# Shaping a nanobody against ParE

A phenylalanine on a helix, surrounded by acidic and nonpolar side chains, marks the chosen site on the plasmid stabilization system protein ParE from Cyclobacteriaceae. The binder was a 126-residue nanobody. All structures and outcomes described here reflect how a computational model saw the interface, and none was measured at the bench.

Target sequence: MDERVIWTDEAEDQFFNVLDYWKNRTQSYSYPIKIKEELDQRILFILENPLIGKESEIPGVRSLNFLKYFKIIYGIYKGQLVILNFWDMRQDPEGNPFS

Starting nanobody: QVQLVESGGGLVQAGGSLRLSCAASGRTIGWYDMGWFRQAPGKEREIVGAITAIKGNTYYADSVRGRVTISRDYAQNTVYLQMNSLKPEDTAVYYCAANISGTFGRLTSEENYDYWGQGTQVTVSS

Computed backbone of the complex, before any changes:
């Protein structure tokens, strides 16, 4: 598998909005750093085991939860991992089409 | 969808110093791995240095190590490349680049950077 990870514009926006939200709420980079570090670990797991996430109703689209509240929506296209969405389920419970 | 704009390039005499700026709009600069690259006429683009998202760990290419420093200013949402002891061989167009997924990509590989500035010319005269 190609180790390069591609983020859709939507997923990038979602991820940064979550990081910005928690930095502003906690007035610290500590929790944003934890989120990023755990995300990185989950991405490594996906790269090694692409089918580890829960299969969705959309073929080839999978999800994986981490830190209880965060969800990665992804697919593998031409050997590349593509992050399709990123959710903090505490902030947008109705916006995830892949739950 | 971050936009990057480099500035601070120009003509400088050998032995001089120059600080390049990479201003980001649309997103907090600290959420990206950021790289500085340069391309001299007739040569391939090469890494100058990089700074990791959030923690700010830095890497510098051997050709410039000890002469350059990368830093960030969150208030101005800007990354800087401070260059000292400039040499004629440092003459190039300098680009800043950003990458969200760089924790698994190599910081030195331009193929891992998704967003690029237009570049700023640095010319070092002897």
């Amino acid at each position: 598998m190609d180790e390069r990870v591609i983020w859709t514009d939507e997923a990038e926006d979602q991820f940064f909005n979550v990081l910005d939200y928690w930095k502003n709420r906690t007035q610290s980079y500590s929790y944003p750093i934890k989120i990023k570090e755990e995300l990185d670990q989950r991405i490594l797991f996906i790269l090694e085991n692409p089918l580890i996430g829960k299969e969705s109703e959309i073929p080839g689209v999978r999800s994986l939860n981490f830190l209880k509240y965060f969800k990665i929506i992804y697919g593998i296209y031409k050997g590349q991992l593509v992050i399709l969405n990123f959710w903090d389920m505490r902030q947008d419970p109705e916006g995830n089409p892949f739950s | 969808q971050v936009q990057l704009v480099e500035s601070g390039g120009g003509l400088v005499q050998a032995g001089g110093s120059l600080r390049l700026s990479c201003a980001a709009s649309g997103r907090t600069i600290g959420w990206y791995d950021m790289g500085w690259f340069r391309q001299a006429p007739g040569k391939e683009r090469e890494i100058v240095g990089a700074i990791t998202a959030i923690k700010g760990n830095t890497y510098y290419a051997d050709s410039v190590r000890g002469r350059v420093t990368i830093s960030r200013d969150y208030a101005q949402n800007t990354v800087y490349l401070q260059m000292n002891s400039l040499k004629p061989e440092d003459t190039a167009v300098y680009y800043c680049a950003a990458n969200i997924s760089g924790t698994f990509g190599r910081l030195t590989s331009e193929e891992n950077y998704d967003y690029w500035g237009q570049g700023t010319q640095v010319t070092v005269s002897s």

Residues are numbered sequentially along each chain, without an antibody numbering scheme. In the starting complex, that phenylalanine, target Phe16, was surrounded by binder Arg27, Trp31 and Tyr32 from CDR1 and Ile100 from CDR3. CDR2 lay against target Ile33, Lys36 and Glu37, while the rest of CDR3 reached target Glu12, Arg4 and the nonpolar pair Ile43 and Leu44.

Each candidate carried one substitution in the nanobody and was compared with the current lead, the best design up to that point.

## 1. Tyr32Phe

The Tyr32Phe candidate underperformed in silico. In CDR1, the tyrosine had hydrogen-bonded to target Glu12 and rested against both Glu12 and Phe16. Phenylalanine kept the ring but lacked the hydroxyl, and the complex could no longer be placed with confidence. The hydroxyl probably helped to position this loop in the starting design.

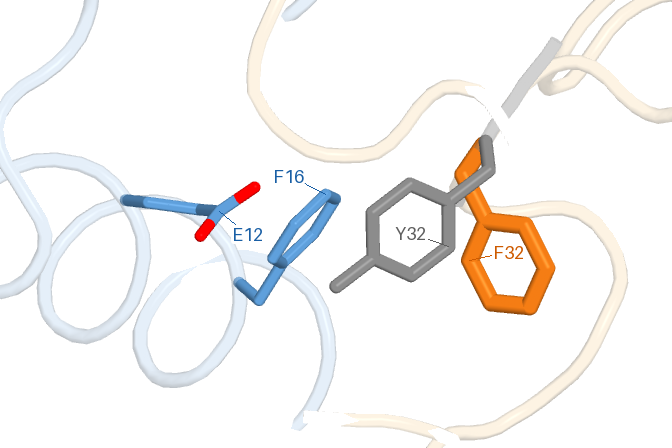
Binder Tyr32Phe beside target Glu12 and Phe16, with the old side chain gray, the new one orange and target residues blue. Only one of the repeated predictions is pictured each time, with dashes for its possible hydrogen bonds; the description keeps to bonds found in a majority of the models.

## 2. Ile100Gln

Computed binding went down with Ile100Gln. This CDR3 isoleucine had nestled against target Trp7, Glu12 and Phe16, whereas the glutamine variant gave no reliable arrangement. A flexible, polar amide was presumably a poor replacement for a branched hydrocarbon among aromatic rings.

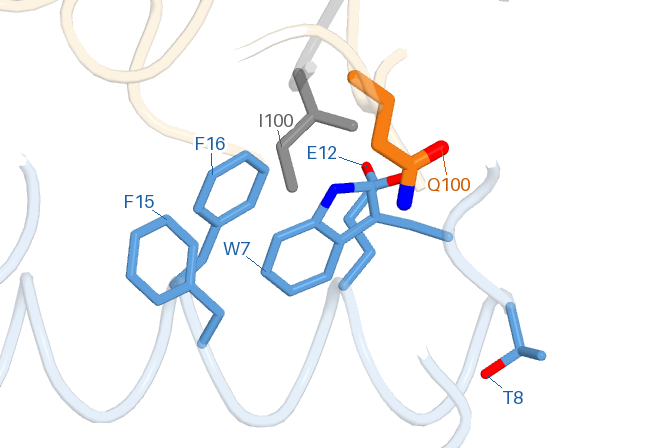
Ile100Gln laid onto the earlier design's pose, with target Trp7, Glu12, Phe15 and Phe16.

## 3. Tyr32Ser

The predicted effect of Tyr32Ser was negative. The model found no convincing pose to replace the one in which tyrosine met target Glu12 and Phe16. Serine has a hydroxyl, but it was probably too short to reach the acid and had no ring to cover the phenylalanine.

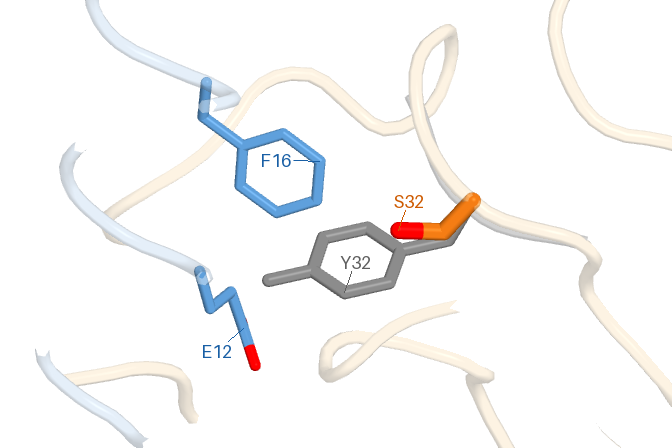
Tyr32Ser superimposed on the earlier design's pose, near target Glu12 and Phe16.

## 4. Tyr115Arg

Tyr115Arg was inferior by the score. At the end of CDR3, tyrosine had lain against target Glu12 and formed a hydrogen bond with it. Arginine might seem a natural partner for glutamate, yet the docking became uncertain. Complementary charge apparently could not replace the fit of a rigid ring bearing a hydroxyl.

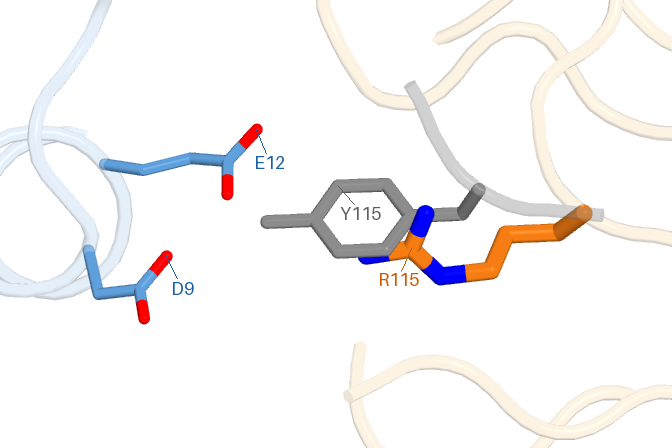
Tyr115Arg with target Asp9 and Glu12.

## 5. Ser101Thr

Ser101Thr left computed binding about the same. The CDR3 serine had touched target Val5; threonine instead hydrogen-bonded to Trp7 and leaned on Ile43. One small hydroxyl side chain seemed to serve as well as the other, and serine was retained.

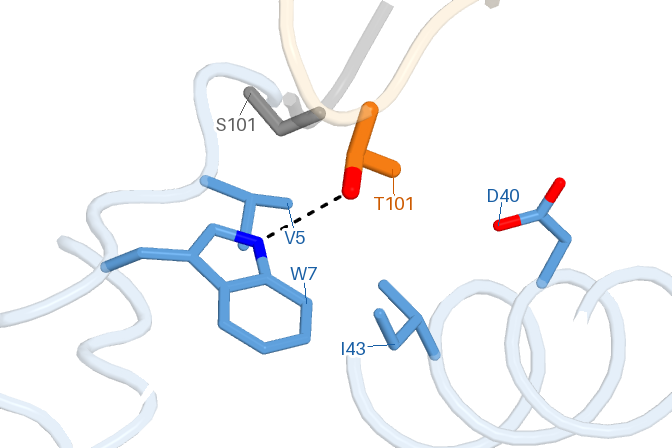
Ser101Thr among target Val5, Trp7, Asp40 and Ile43.

## 6. Tyr115Leu

With Tyr115Leu, the nanobody was predicted to bind more weakly. Leucine's side chain cannot reproduce tyrosine's hydrogen bond to target Glu12, and no dependable pose emerged. Together with the arginine result, this suggested that the position needed both a suitable shape and a well-placed donor.

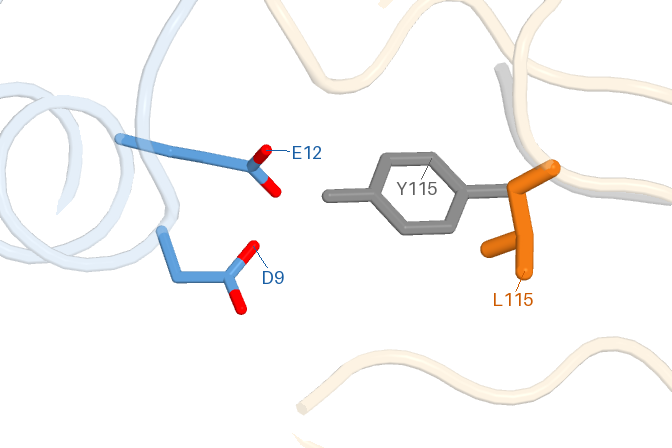
Tyr115Leu overlaid on the earlier design's pose, beside target Asp9 and Glu12.

## 7. Tyr32Arg

Tyr32Arg lowered computed binding. In place of tyrosine's contacts with target Glu12 and Phe16, the model offered no settled binding mode. Arginine could in principle pair with the glutamate, but its long, mobile chain probably fitted this partly aromatic surface poorly.

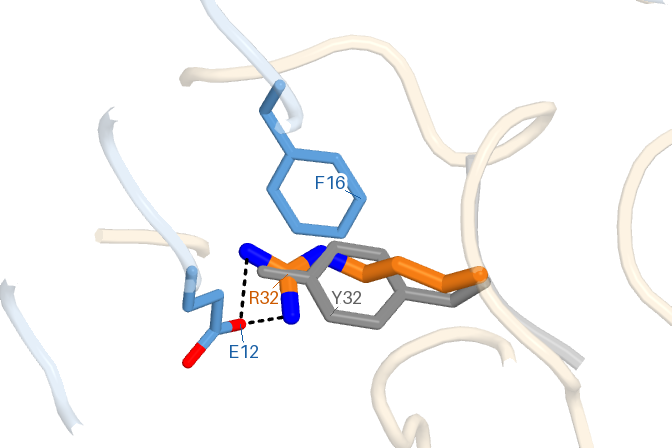
Tyr32Arg next to target Glu12 and Phe16.

## 8. Thr103Pro

The Thr103Pro candidate outperformed the current lead in silico and replaced it. Threonine at this CDR3 position had only grazed target Asp40, whereas proline sat against Asp40, Ile43 and Leu44. Nearby, binder Ser101 gained a backbone hydrogen bond to target Lys36, and binder Phe104 exchanged its contact with Asp40 for one with Glu3.

Proline's nonpolar ring suits such aliphatic neighbors, and it also restricts the backbone. Either property, or both, may have helped the loop settle onto the helix.

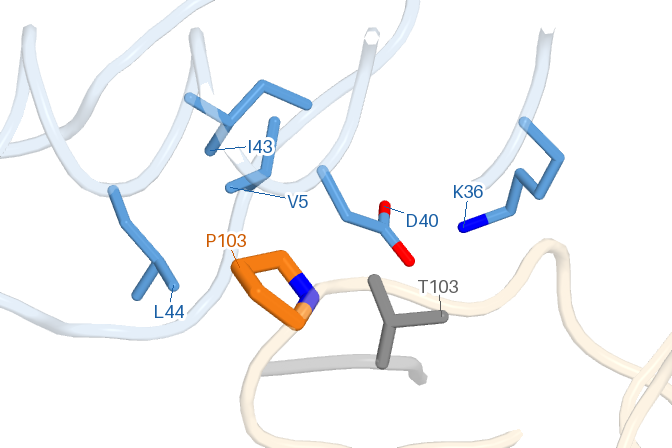
Thr103Pro with target Lys36, Asp40, Ile43 and Leu44.

## 9. Pro103Arg

Pro103Arg underperformed in silico. Proline's snug fit against target Asp40, Ile43 and Leu44 gave way to a complex that could not be modelled confidently. Although Asp40 offered an opposite charge, the spot apparently favored a compact nonpolar ring over a long cation.

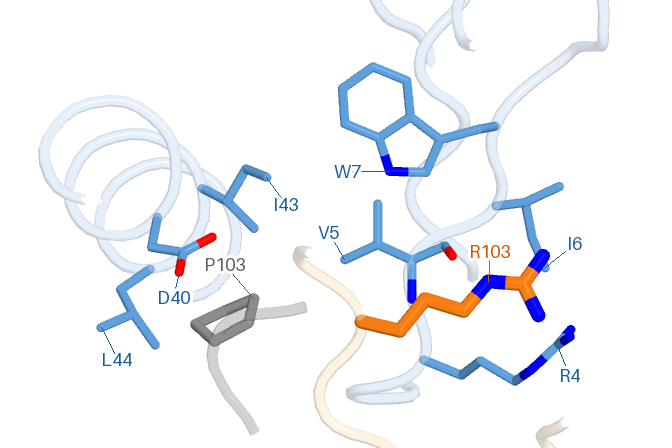
Pro103Arg placed on the earlier design's pose, with target Val5, Asp40, Ile43 and Leu44.

## 10. Thr28Asn

Computed binding went up with Thr28Asn, which was carried forward alongside Pro103. In the current lead, this CDR1 threonine had made only glancing contact with target Asp20; asparagine brushed both Asp20 and Tyr29. Elsewhere, a backbone hydrogen bond between binder Glu111 and target Arg4, seen in the starting design, reappeared. The faint local contacts did not clearly explain the gain.

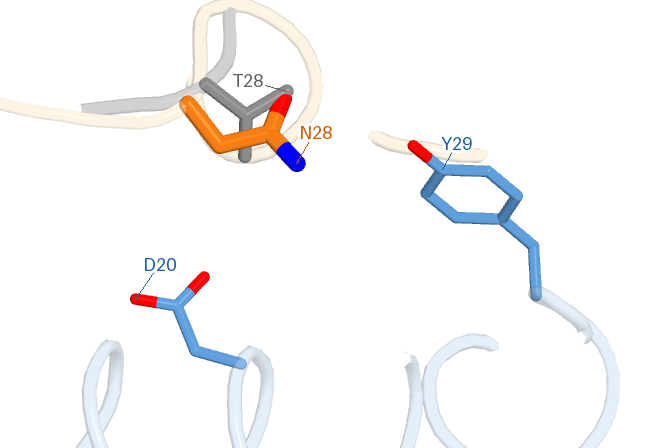
Thr28Asn near target Asp20 and Tyr29.

## 11. Ile54Leu

The Ile54Leu candidate was predicted to bind more tightly and became the current lead. In CDR2, isoleucine had contacted target Ile33 and Lys36. Leucine kept both contacts and also reached target Pro32. The two side chains are isomers, so moving the branch farther from the backbone probably let the same bulk cover the helix better.

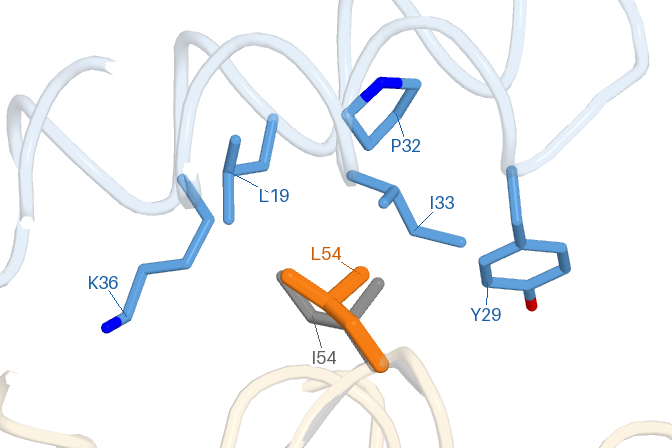
Ile54Leu against target Pro32, Ile33 and Lys36.

## 12. Phe104Leu

The predicted effect of Phe104Leu was neutral. By now the CDR3 phenylalanine lay on target Leu44 and Leu47; leucine held on to Leu44 and touched Glu3 instead of Leu47. An aromatic ring therefore seemed dispensable when another nonpolar group took its place. Phenylalanine stayed.

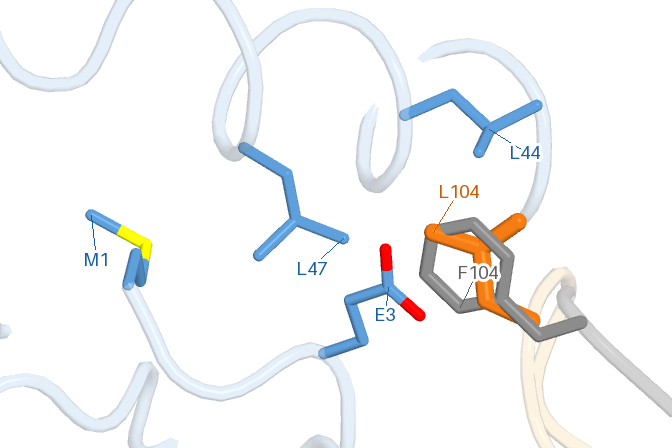
Phe104Leu with target Glu3, Leu44 and Leu47.

## 13. Tyr32His

Tyr32His was inferior to the current lead by the score. Tyrosine's only steady partner in this lead was target Phe16, which histidine also contacted. The differences lay nearby: binder Arg27 lost its hydrogen bond to target Asn17 and its salt bridge to Asp20, and instead pressed against Glu12 in a new salt bridge. Binder Ile100 lost target Phe15 and gained Glu12.

Since tyrosine no longer hydrogen-bonded to Glu12, that bond could not be the whole reason it was preferred. Its size and shape may also have kept its neighbors in place.

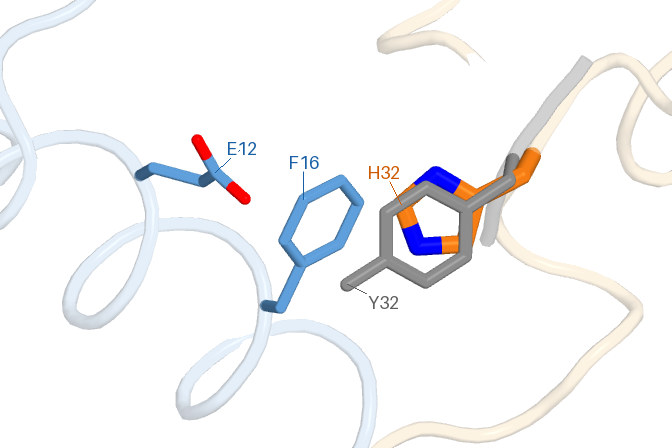
Tyr32His beside target Glu12 and Phe16.

## 14. Asn28Asp

Asn28Asp had a negative predicted effect. In the current lead, asparagine now hydrogen-bonded to target Tyr29. Aspartate preserved that bond and added close contact with the same residue, so lost contacts did not account for the result. A plausible cause was the new negative charge near target Asp20.

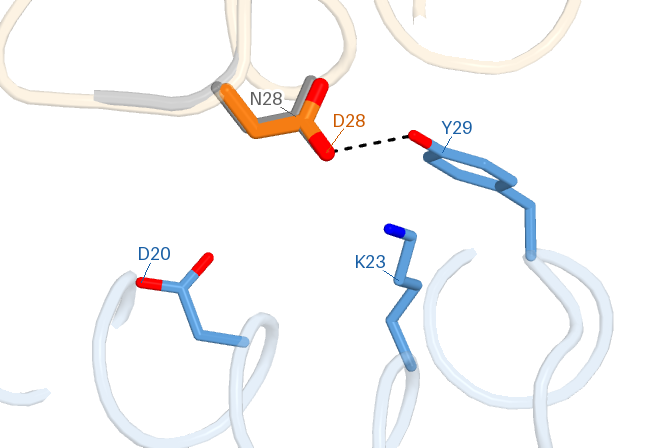
Asn28Asp with target Asp20, Lys23 and Tyr29.

## 15. Arg106Gly

Arg106Gly scored about level with the current lead and was not adopted. The CDR3 arginine had rested on target Glu3, while glycine made no lasting contact. Removing a whole side chain at so little cost suggested that it contributed little.

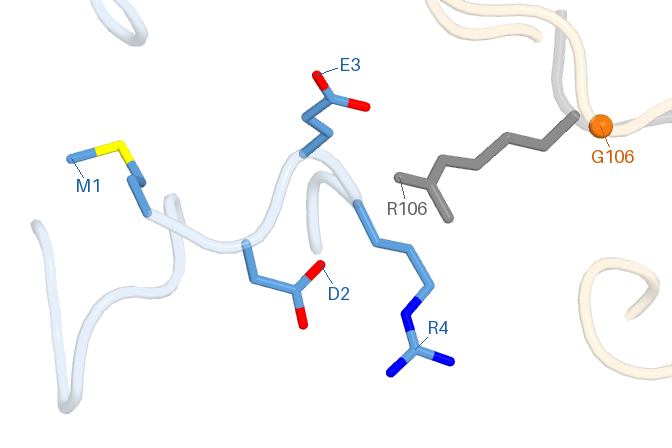
Arg106Gly near target Met1, Asp2, Glu3 and Arg4.

## 16. Pro103Glu

The nanobody was predicted to bind more weakly with Pro103Glu. Proline's contacts with target Asp40, Ile43 and Leu44 were replaced by a carboxylate close to the like-charged Asp40. Binder Ser101 also lost its backbone hydrogen bond to target Lys36. New contacts from binder Lys55 to target Glu37 and from binder Ile100 to target Glu12 did not compensate. Repulsion probably added to the cost of losing proline's fit.

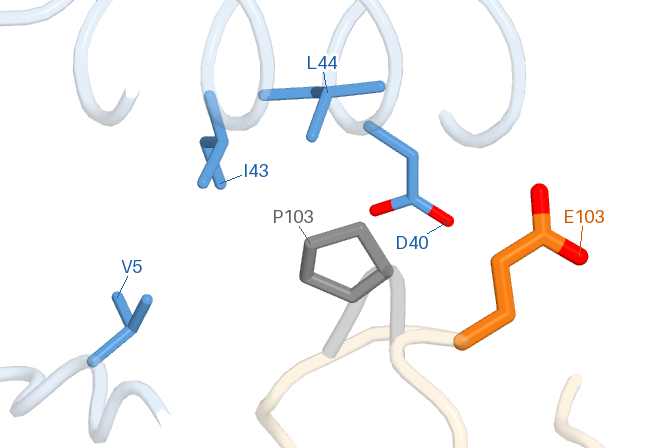
Pro103Glu with target Val5, Asp40, Ile43 and Leu44.

## 17. Asn28Thr

Computed binding fell when Asn28Thr restored the original residue. Asparagine's hydrogen bond to target Tyr29 disappeared, leaving threonine in marginal contact with Asp20. With the aspartate result, this pointed to a preference for an uncharged polar group able to reach Tyr29.

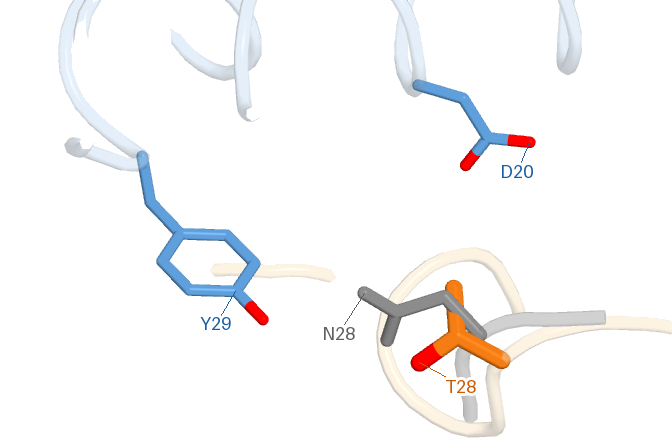
Asn28Thr beside target Asp20 and Tyr29.

## 18. Arg106Tyr

Arg106Tyr made no appreciable difference in silico and was set aside. Tyrosine formed a hydrogen bond with target Glu3, where arginine had simply lain against it, but binder Asp114 lost its salt bridge to target Arg4. These changes may have offset each other, although the glycine result also implied that this position mattered little.

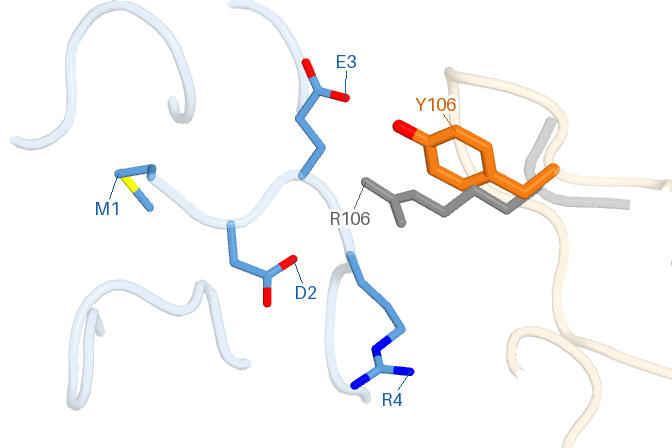
Arg106Tyr with target Met1, Asp2, Glu3 and Arg4.

## The resulting design

The best design was candidate 11, which combined Thr103Pro, Thr28Asn and Ile54Leu. It far outperformed the starting nanobody in silico, and its interface was predicted with confidence.

Final nanobody: QVQLVESGGGLVQAGGSLRLSCAASGRNIGWYDMGWFRQAPGKEREIVGAITALKGNTYYADSVRGRVTISRDYAQNTVYLQMNSLKPEDTAVYYCAANISGPFGRLTSEENYDYWGQGTQVTVSS

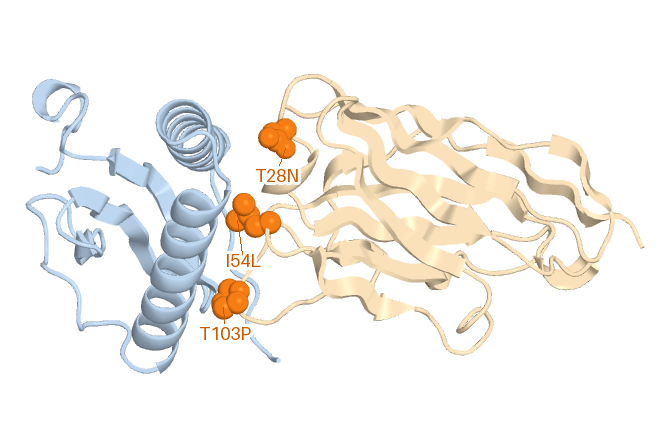
The whole final complex, with the target pale blue, the binder pale orange and side chains that differ from the start as orange spheres.

## What ParE wants from a binder

The predictions favored a close-fitting cover over target Phe16 and its neighbors. Binder position 32 did best with tyrosine, and position 100 preferred nonpolar isoleucine to glutamine against target Trp7, Phe15 and Phe16. Binder Tyr115 supplied a ring and a hydrogen bond at target Glu12. Binder Trp31 spanned a broad surface from target Phe16 to Pro32, though it was never varied.

Around this center, the model favored proline at binder position 103 against target Asp40, Ile43 and Leu44, leucine at 54 against target Pro32, Ile33 and Lys36, and a neutral amide at 28 facing target Tyr29. Salt bridges from binder Arg27, Lys55 and Asp114 completed the modelled interface, but their importance was not tested directly. Position 101 accepted serine or threonine, 104 accepted phenylalanine or leucine, and 106 tolerated very different side chains.

The predictions argued against replacing either interface tyrosine at binder 32 or 115, and against placing acids near target Asp20 or Asp40. They also discouraged introducing arginine merely because a target acid was close, since it fared poorly at binder positions 32, 103 and 115. On this acidic surface, the computed gains all came from uncharged side chains of modest size.